User: A target lysine held between two antibody aspartates marks this site on a nuclear transport factor 2 family protein from Burkholderiales. How does the starting Fv sit there?

Target: MITEISKIEAAVQLYFDGLYEGSVEKLAQVFHEGATLFIPKEGKLVALPVPEWFKRVAARPAPAASKASRDDAILLIDRVGEANAMVKVRCMLPPTTYTDYLSFIKFDGRWQIVAKSYCEIA

Starting Fv: VH: EVQLVESGGGLIQPGGSLRLSCAASGFTFRYYFMSWVRQAPGKGLEWVSVIFMDGDAEYADSVKGRFTISRDNSKNTLYLQMSSLRAEDTAVYYCARLEAAKRDYWGQGTMVTVSS VL: DIQMTQSPFTLSASVGDRVTITCRASQSISNYFNWYQQKPGKAPKLLIYAVSALQSGVPSRFSGSESGTDFTLTISSLQPEDFATYYCQQNYDYPLTFGQGTKVEIK

The two are predicted to dock like this:
Amino acid sequence: MITEISKIEAAVQLYFDGLYEGSVEKLAQVFHEGATLFIPKEGKLVALPVPEWFKRVAARPAPAASKASRDDAILLIDRVGEANAMVKVRCMLPPTTYTDYLSFIKFDGRWQIVAKSYCEIA
Amino acid sequence: EVQLVESGGGLIQPGGSLRLSCAASGFTFRYYFMSWVRQAPGKGLEWVSVIFMDGDAEYADSVKGRFTISRDNSKNTLYLQMSSLRAEDTAVYYCARLEAAKRDYWGQGTMVTVSS
Amino acid sequence: DIQMTQSPFTLSASVGDRVTITCRASQSISNYFNWYQQKPGKAPKLLIYAVSALQSGVPSRFSGSESGTDFTLTISSLQPEDFATYYCQQNYDYPLTFGQGTKVEIK
Repeated sequence: MITEISKIEAAVQLYFDGLYEGSVEKLAQVFHEGATLFIPKEGKLVALPVPEWFKRVAARPAPAASKASRDDAILLIDRVGEANAMVKVRCMLPPTTYTDYLSFIKFDGRWQIVAKSYCEIA
Repeated sequence: EVQLVESGGGLIQPGGSLRLSCAASGFTFRYYFMSWVRQAPGKGLEWVSVIFMDGDAEYADSVKGRFTISRDNSKNTLYLQMSSLRAEDTAVYYCARLEAAKRDYWGQGTMVTVSS
Repeated sequence: DIQMTQSPFTLSASVGDRVTITCRASQSISNYFNWYQQKPGKAPKLLIYAVSALQSGVPSRFSGSESGTDFTLTISSLQPEDFATYYCQQNYDYPLTFGQGTKVEIK
């Protein structure tokens, strides 16, 4: 039996693996094409559309290239109804650890990230 | 098995046009950025163009305005439309799949000769 | 444009020799750097990416390193199948650029 929570967990695992491997293929399966990343930087909001972020992911060497350590975790899953969730995660792009807020919407039976917000921790 | 097969090369006069194709199989084509790289006879490698998932593209300065990269995800095919061809465009043209800042699969190439 | 300057252009060596090929970038490119191997009549093959990461199936006698904007490919003990041309490549900024190539010839 596959629960909605387990479907969200599988989508988040694909997100973790996509980041670690630098895999746009994996990330494109979990991010909605209209999704946007939001970060505060130097007192301003940076809004990065997912297609532009994918170009950066594909250009950079992946953490897997150096066999970097991983410390990925789901910290919270908060669901409302059948189609809306927020997932708080920890992920590691060494030497930096991030906490991400991932906004999920279910479209056509698939949980997809529509927004990600995060901060760089110096 | 990932396969990339280029076609459409040949002999063409300067100023002419030619369209190259690259048939892809063994992977989910629409999720990958695709690239063209060329090699003039006896010379080194030269990056030509990349096309992203969203259809956006980048080009080498030497081909901007003359070459157009495109893709048809329903046919798993990458294209390079070449126009205003010059002798310096003579090369073997390779298509390649981009992943994580690398080119991990290449086709065998198709030869384009631009000569009177 | 980021220029990649490779040296030597041609290198002759015997089986068992330690071989070193150098590539210099015209500016800092972080670790956005690859090595390719190409044998006559064949397409290039990715050898090393991210400066030092070996592609799957590449023998451990190949290694890569960097110092500033200088990048080095080392073959610790040259084998007959290593006769090829080697290209460095930056993928830090467009246009992406390759070095001129180093042809390794077996004496």

Reply: All structures and outcomes here are predictions, with no experimental measurements behind them. H: and L: mark the binder's heavy and light chains, each numbered sequentially; unprefixed residues are the target's.

K55, on a helix, forms salt bridges with H:D54 and H:D56. CDR-H1 meets E25, the CDR-H3 backbone hydrogen-bonds to A58, and the light chain covers loop residues R60 and P61.

User: H:L98, in CDR-H3, only grazes A58. What does H:L98I do to affinity?

Reply: Nothing meaningful; predicted affinity holds steady. Isoleucine makes no lasting target contact, so there was probably little to lose. The starting design remains the current lead.

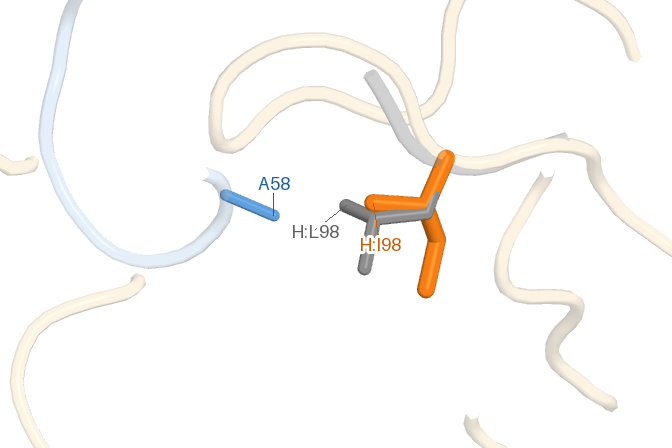
H:L98I beside A58, with the old side chain gray, the new one orange and the target blue. The close-ups each come from a single predicted structure, whose polar contacts are dashed; some don't hold up in repeat predictions, and the text doesn't count them.

User: H:D104, in CDR-H3, has no stable target contact. What is the expected effect of H:D104N?

Reply: It is expected to diminish binding greatly, and no reliable complex emerges. Target contacts don't explain this; the charge may help shape the loop.

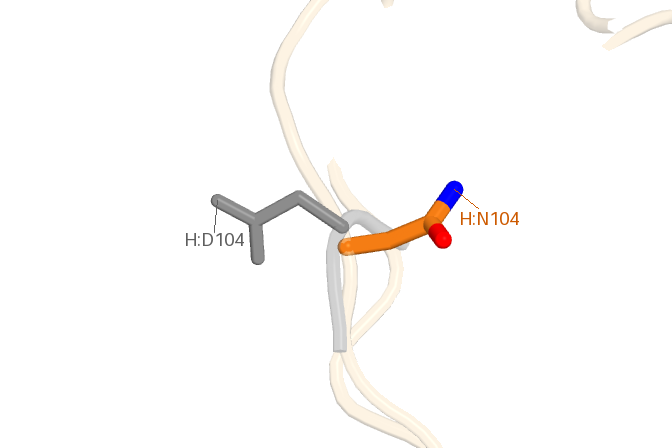
H:D104N, with no target residue close enough to show.

User: Back to H:L98, at the edge of A58. Is binding impaired by H:L98F?

Reply: Not at all; it's predicted to improve, making this design the current lead. The ring only brushes A58 and A59, but H:T28 gains a hydrogen bond to E25 and H:Y31 trades Q29 for V24. Meanwhile H:F33 leaves F54 and H:M53 leaves A28. The larger side chain may reseat the heavy chain.

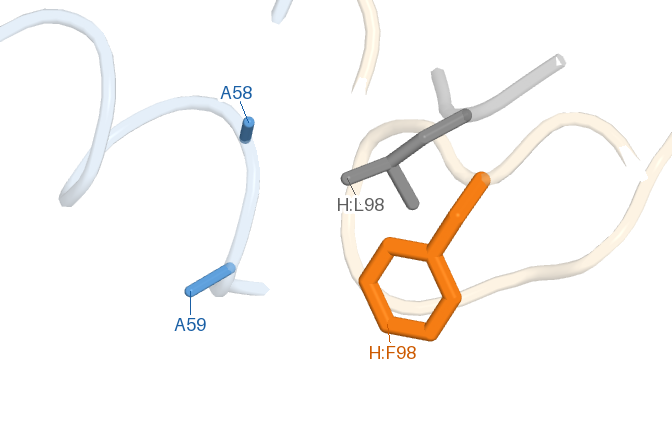
H:L98F beside target A58 and A59.

User: H:Y31 rests on V24, E25 and A28, H:Y32 hydrogen-bonds to E25, and H:D54 pairs with K55 near the like-charged E52. How would you describe the impact of H:Y31V, H:Y32R and H:D54G together?

Reply: Strongly negative, the predictions say, with no dependable placement. Losing two aromatic rings and a salt bridge probably outweighs any relief from repulsion, though no single change can be blamed.

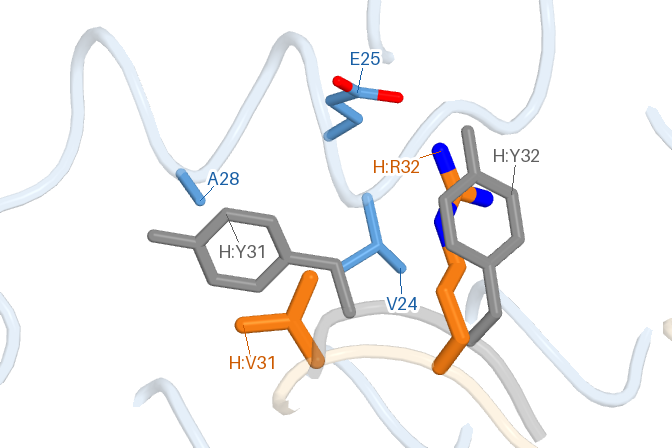
H:Y31V and H:Y32R laid onto the earlier pose, near target V24, E25 and A28.

User: H:F33 covers K55, A58 and A59, H:D56 pairs with K55, and L:Y32 lies against R60 and P61. Say we engineer in H:F33H, H:D56G and L:Y32V. Gain, loss, or no real change?

Reply: A large predicted loss, leaving the binding mode uncertain. The combination plausibly weakens the hold on helix and loop at once.

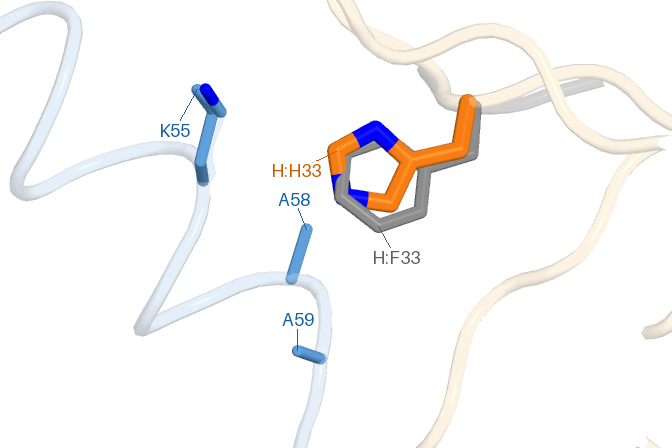
H:F33H beside target K55, A58 and A59.

User: L:N91, in CDR-L3, makes no consistent target contact. What does L:N91Q do to affinity?

Reply: It lowers the computed affinity. Glutamine just reaches A59, while the heavy-chain contact shifts that came with H:L98F reverse. The longer side chain may nudge the binder back toward its earlier seating.

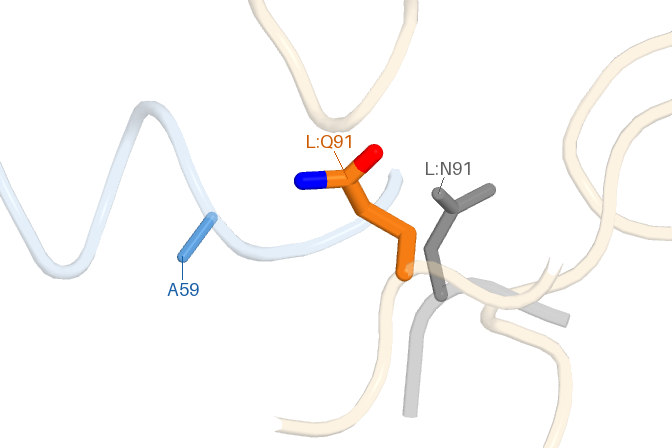
L:N91Q beside target A59.

User: H:F52, in CDR-H2, now only skims K55. Briefly, what should H:F52L do?

Reply: It is expected to enhance binding, and joins H:L98F in the current lead. Leucine packs against K55, perhaps fitting the lysine's hydrocarbon stem better than a rigid ring does.

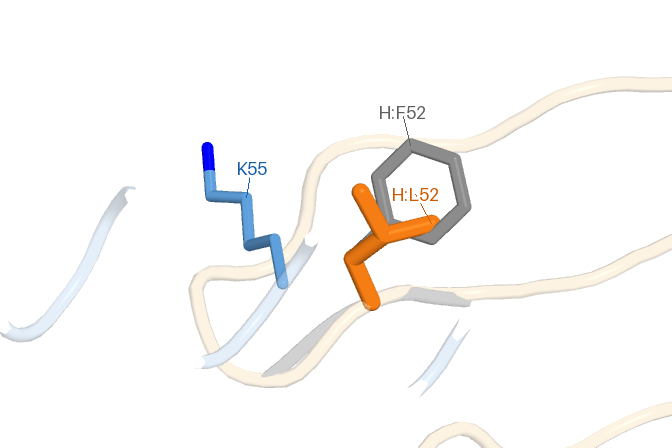
H:F52L beside target K55.

User: L:N31, in CDR-L1, sits against P61. Is binding impaired by L:N31V?

Reply: Yes, modelled binding is impaired. Valine still meets P61, so the contacts offer no explanation. Asparagine's polarity or backbone preferences may suit the binder's loop better.

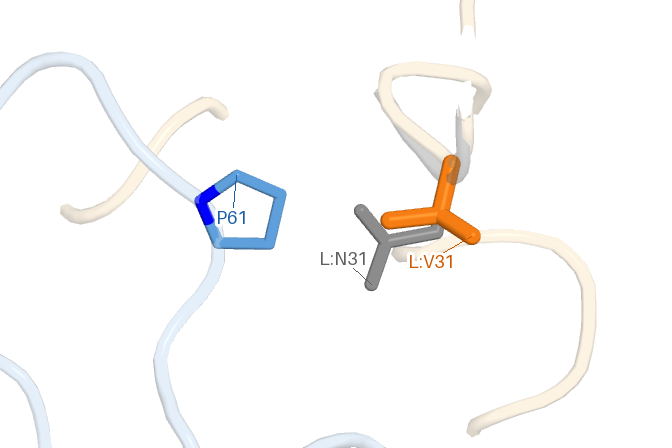
L:N31V beside target P61.

User: Its neighbor L:S30 has no regular target contact. How would you describe the impact of L:S30G?

Reply: Negligible, by prediction. Glycine doesn't engage the target either, and the loop apparently tolerates it. The current lead keeps serine.

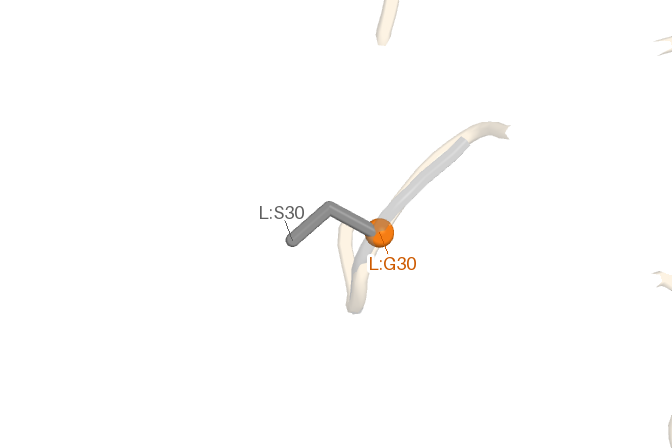
L:S30G, with no target residue near enough to draw.

User: H:T28 hydrogen-bonds to E25, H:F98 brushes A58 and A59, and H:R103 has no lasting target contact. Say we combine H:T28A, H:F98I and H:R103M. Gain, loss, or no real change?

Reply: A predicted gain, and all three enter the current lead. H:A28 touches E25 without the hydrogen bond, H:I98 grazes A58, and H:M103 has no steady partner on the target. H:A100 newly packs against P61, suggesting that CDR-H3 settles differently, but the credit belongs to the combination.

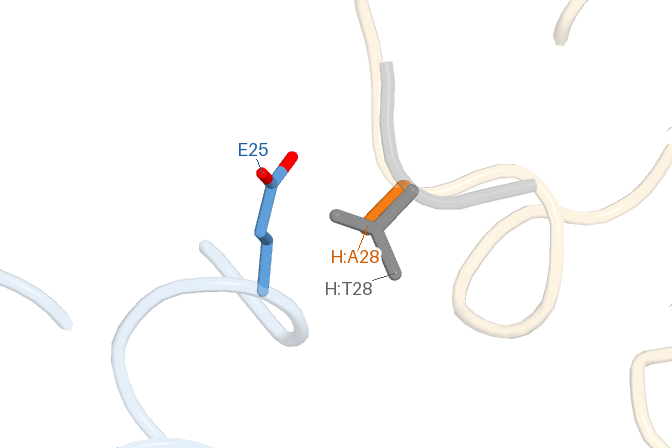
H:T28A beside target E25.

User: H:A101, in CDR-H3, bonds backbone to backbone with A58 and nestles against R60 and P61. What does H:A101H do to affinity?

Reply: It sharply lowers predicted affinity. Histidine keeps those contacts, but H:A100 loses P61. The extra bulk probably disturbs a close fit.

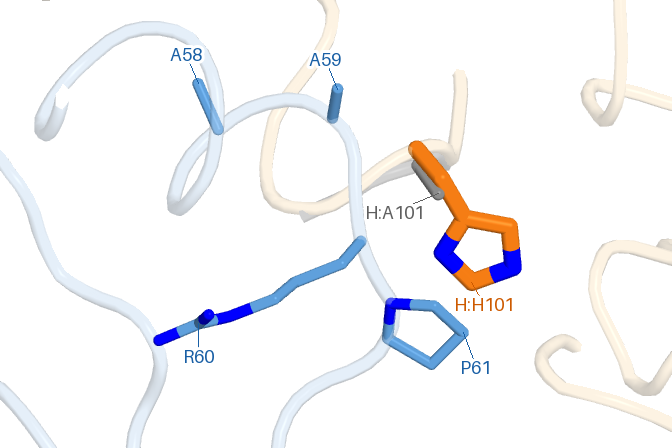
H:A101H among target A58, A59, R60 and P61.

User: H:A28, in CDR-H1, touches E25. What is the expected effect of restoring threonine with H:A28T?

Reply: It is expected to have no real effect, so alanine stays. The hydrogen bond to E25 returns but seems to add little, perhaps because water competes for it. The earlier gain therefore likely comes from one or both CDR-H3 changes.

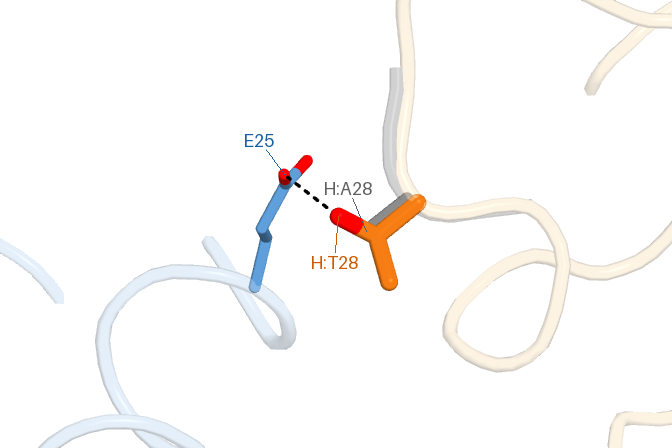
H:A28T beside target E25.

User: The framework residue L:Y49 leans on A65. Is binding impaired by L:Y49F?

Reply: No, it's predicted to be preserved. Phenylalanine meets A65 too, suggesting the hydroxyl is dispensable. The current lead keeps tyrosine.

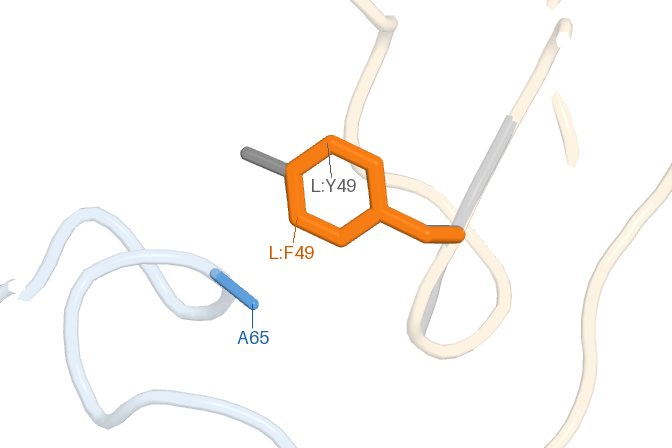
L:Y49F beside target A65.

User: H:F33, in CDR-H1, spans K55, A58 and A59. How would you describe the impact of H:F33E?

Reply: Severely negative in the predictions, with no credible bound arrangement. Although K55 offers an opposite charge, glutamate is probably a poor substitute for a ring covering two alanines and a lysine stem.

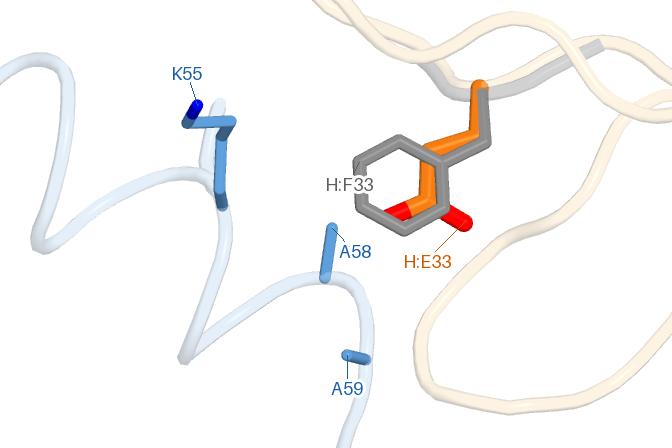
H:F33E laid onto the earlier pose, near target K55, A58 and A59.

User: H:E99 lightly contacts G22, S23 and A58, H:A101 meets A58, R60 and P61, and L:N31 touches P61. With H:E99Q, H:A101W and L:N31Y, is it gain, loss, or no real change?

Reply: A large computed loss, without a well-defined complex. Crowding by tryptophan would fit the histidine result, but the other changes may contribute.

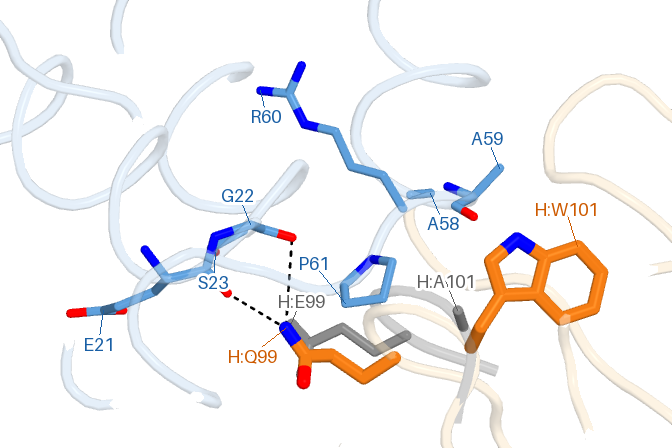
H:A101W and H:E99Q near target E21 to S23 and A58 to P61.

User: H:M53, in CDR-H2, packs against V24, F54 and K55, L:N31 meets P61, and L:N91 now grazes A59. What do H:M53V, L:N31L and L:N91V do to affinity?

Reply: They lower modelled affinity greatly. The light-chain replacements keep their contacts, but H:V53 only skims K55, and H:A100 loses P61. Valine seems too short for the hydrophobic patch, though its effect isn't isolated.

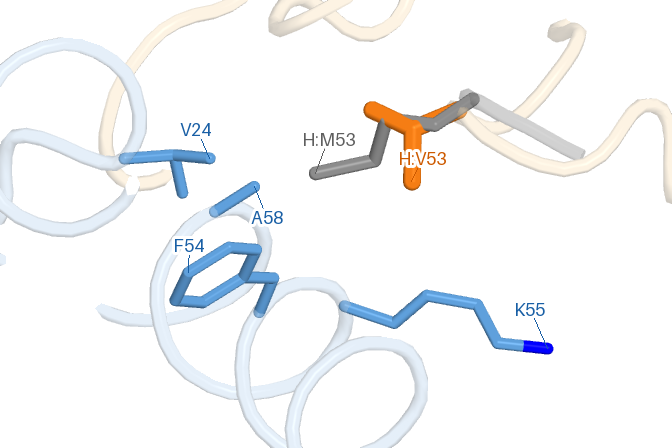
H:M53V near target V24, F54, K55 and A58.

User: H:A100 shares a backbone hydrogen bond with A58 and touches P61, L:N31 also meets P61, and L:Y32 covers R60 and P61. What is expected from H:A100L, L:N31Y and L:Y32F?

Reply: They are expected to diminish binding severely, and the binder cannot be placed reliably. Leucine and the new tyrosine may crowd the target loop, or the lost hydroxyl may matter; this design cannot separate them.

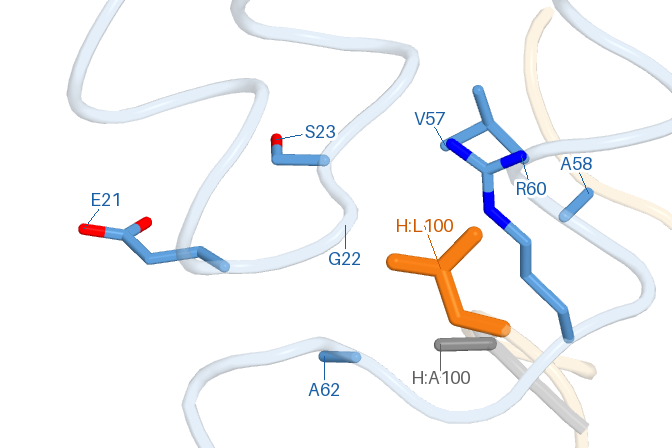
H:A100L laid onto the earlier pose, near target residues including G22, V57, A58 and R60.

User: Which design is best overall?

Reply: The current lead, carrying H:T28A, H:F52L, H:L98I and H:R103M. It is predicted to bind far better than the start, with a confidently modelled interface.

Its sequence: VH: EVQLVESGGGLIQPGGSLRLSCAASGFAFRYYFMSWVRQAPGKGLEWVSVILMDGDAEYADSVKGRFTISRDNSKNTLYLQMSSLRAEDTAVYYCARIEAAKMDYWGQGTMVTVSS VL: DIQMTQSPFTLSASVGDRVTITCRASQSISNYFNWYQQKPGKAPKLLIYAVSALQSGVPSRFSGSESGTDFTLTISSLQPEDFATYYCQQNYDYPLTFGQGTKVEIK

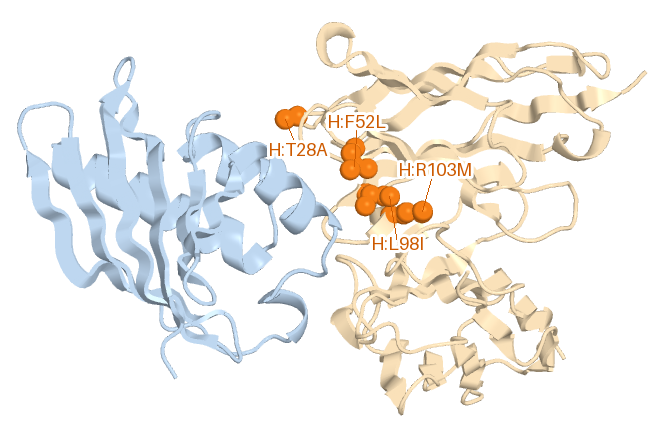
The final complex, with the target pale blue, the binder pale orange and side chains that differ from the start as orange spheres.

User: What does this target want from a binder?

Reply: Around K55, the predictions favor nonpolar packing from aromatic H:F33 and long H:M53, with acidic H:D54 and H:D56 supplying salt bridges. Leucine is preferred to phenylalanine at H:52, although its K55 contact doesn't persist in the final complex. H:Y31 and H:Y32 cover E25. Small H:A100 and H:A101 bring their backbones to A58, while L:N31 and L:Y32 flank P61. Several of these are changed only in groups, so their individual importance is less certain.

The predictions tolerate modest swaps at H:28, L:30 and L:49. They argue against glutamate at H:33, bulk at H:101, valine at L:31 and glutamine at L:91. They also favor keeping aspartate at H:104, even though it has no steady contact with the target.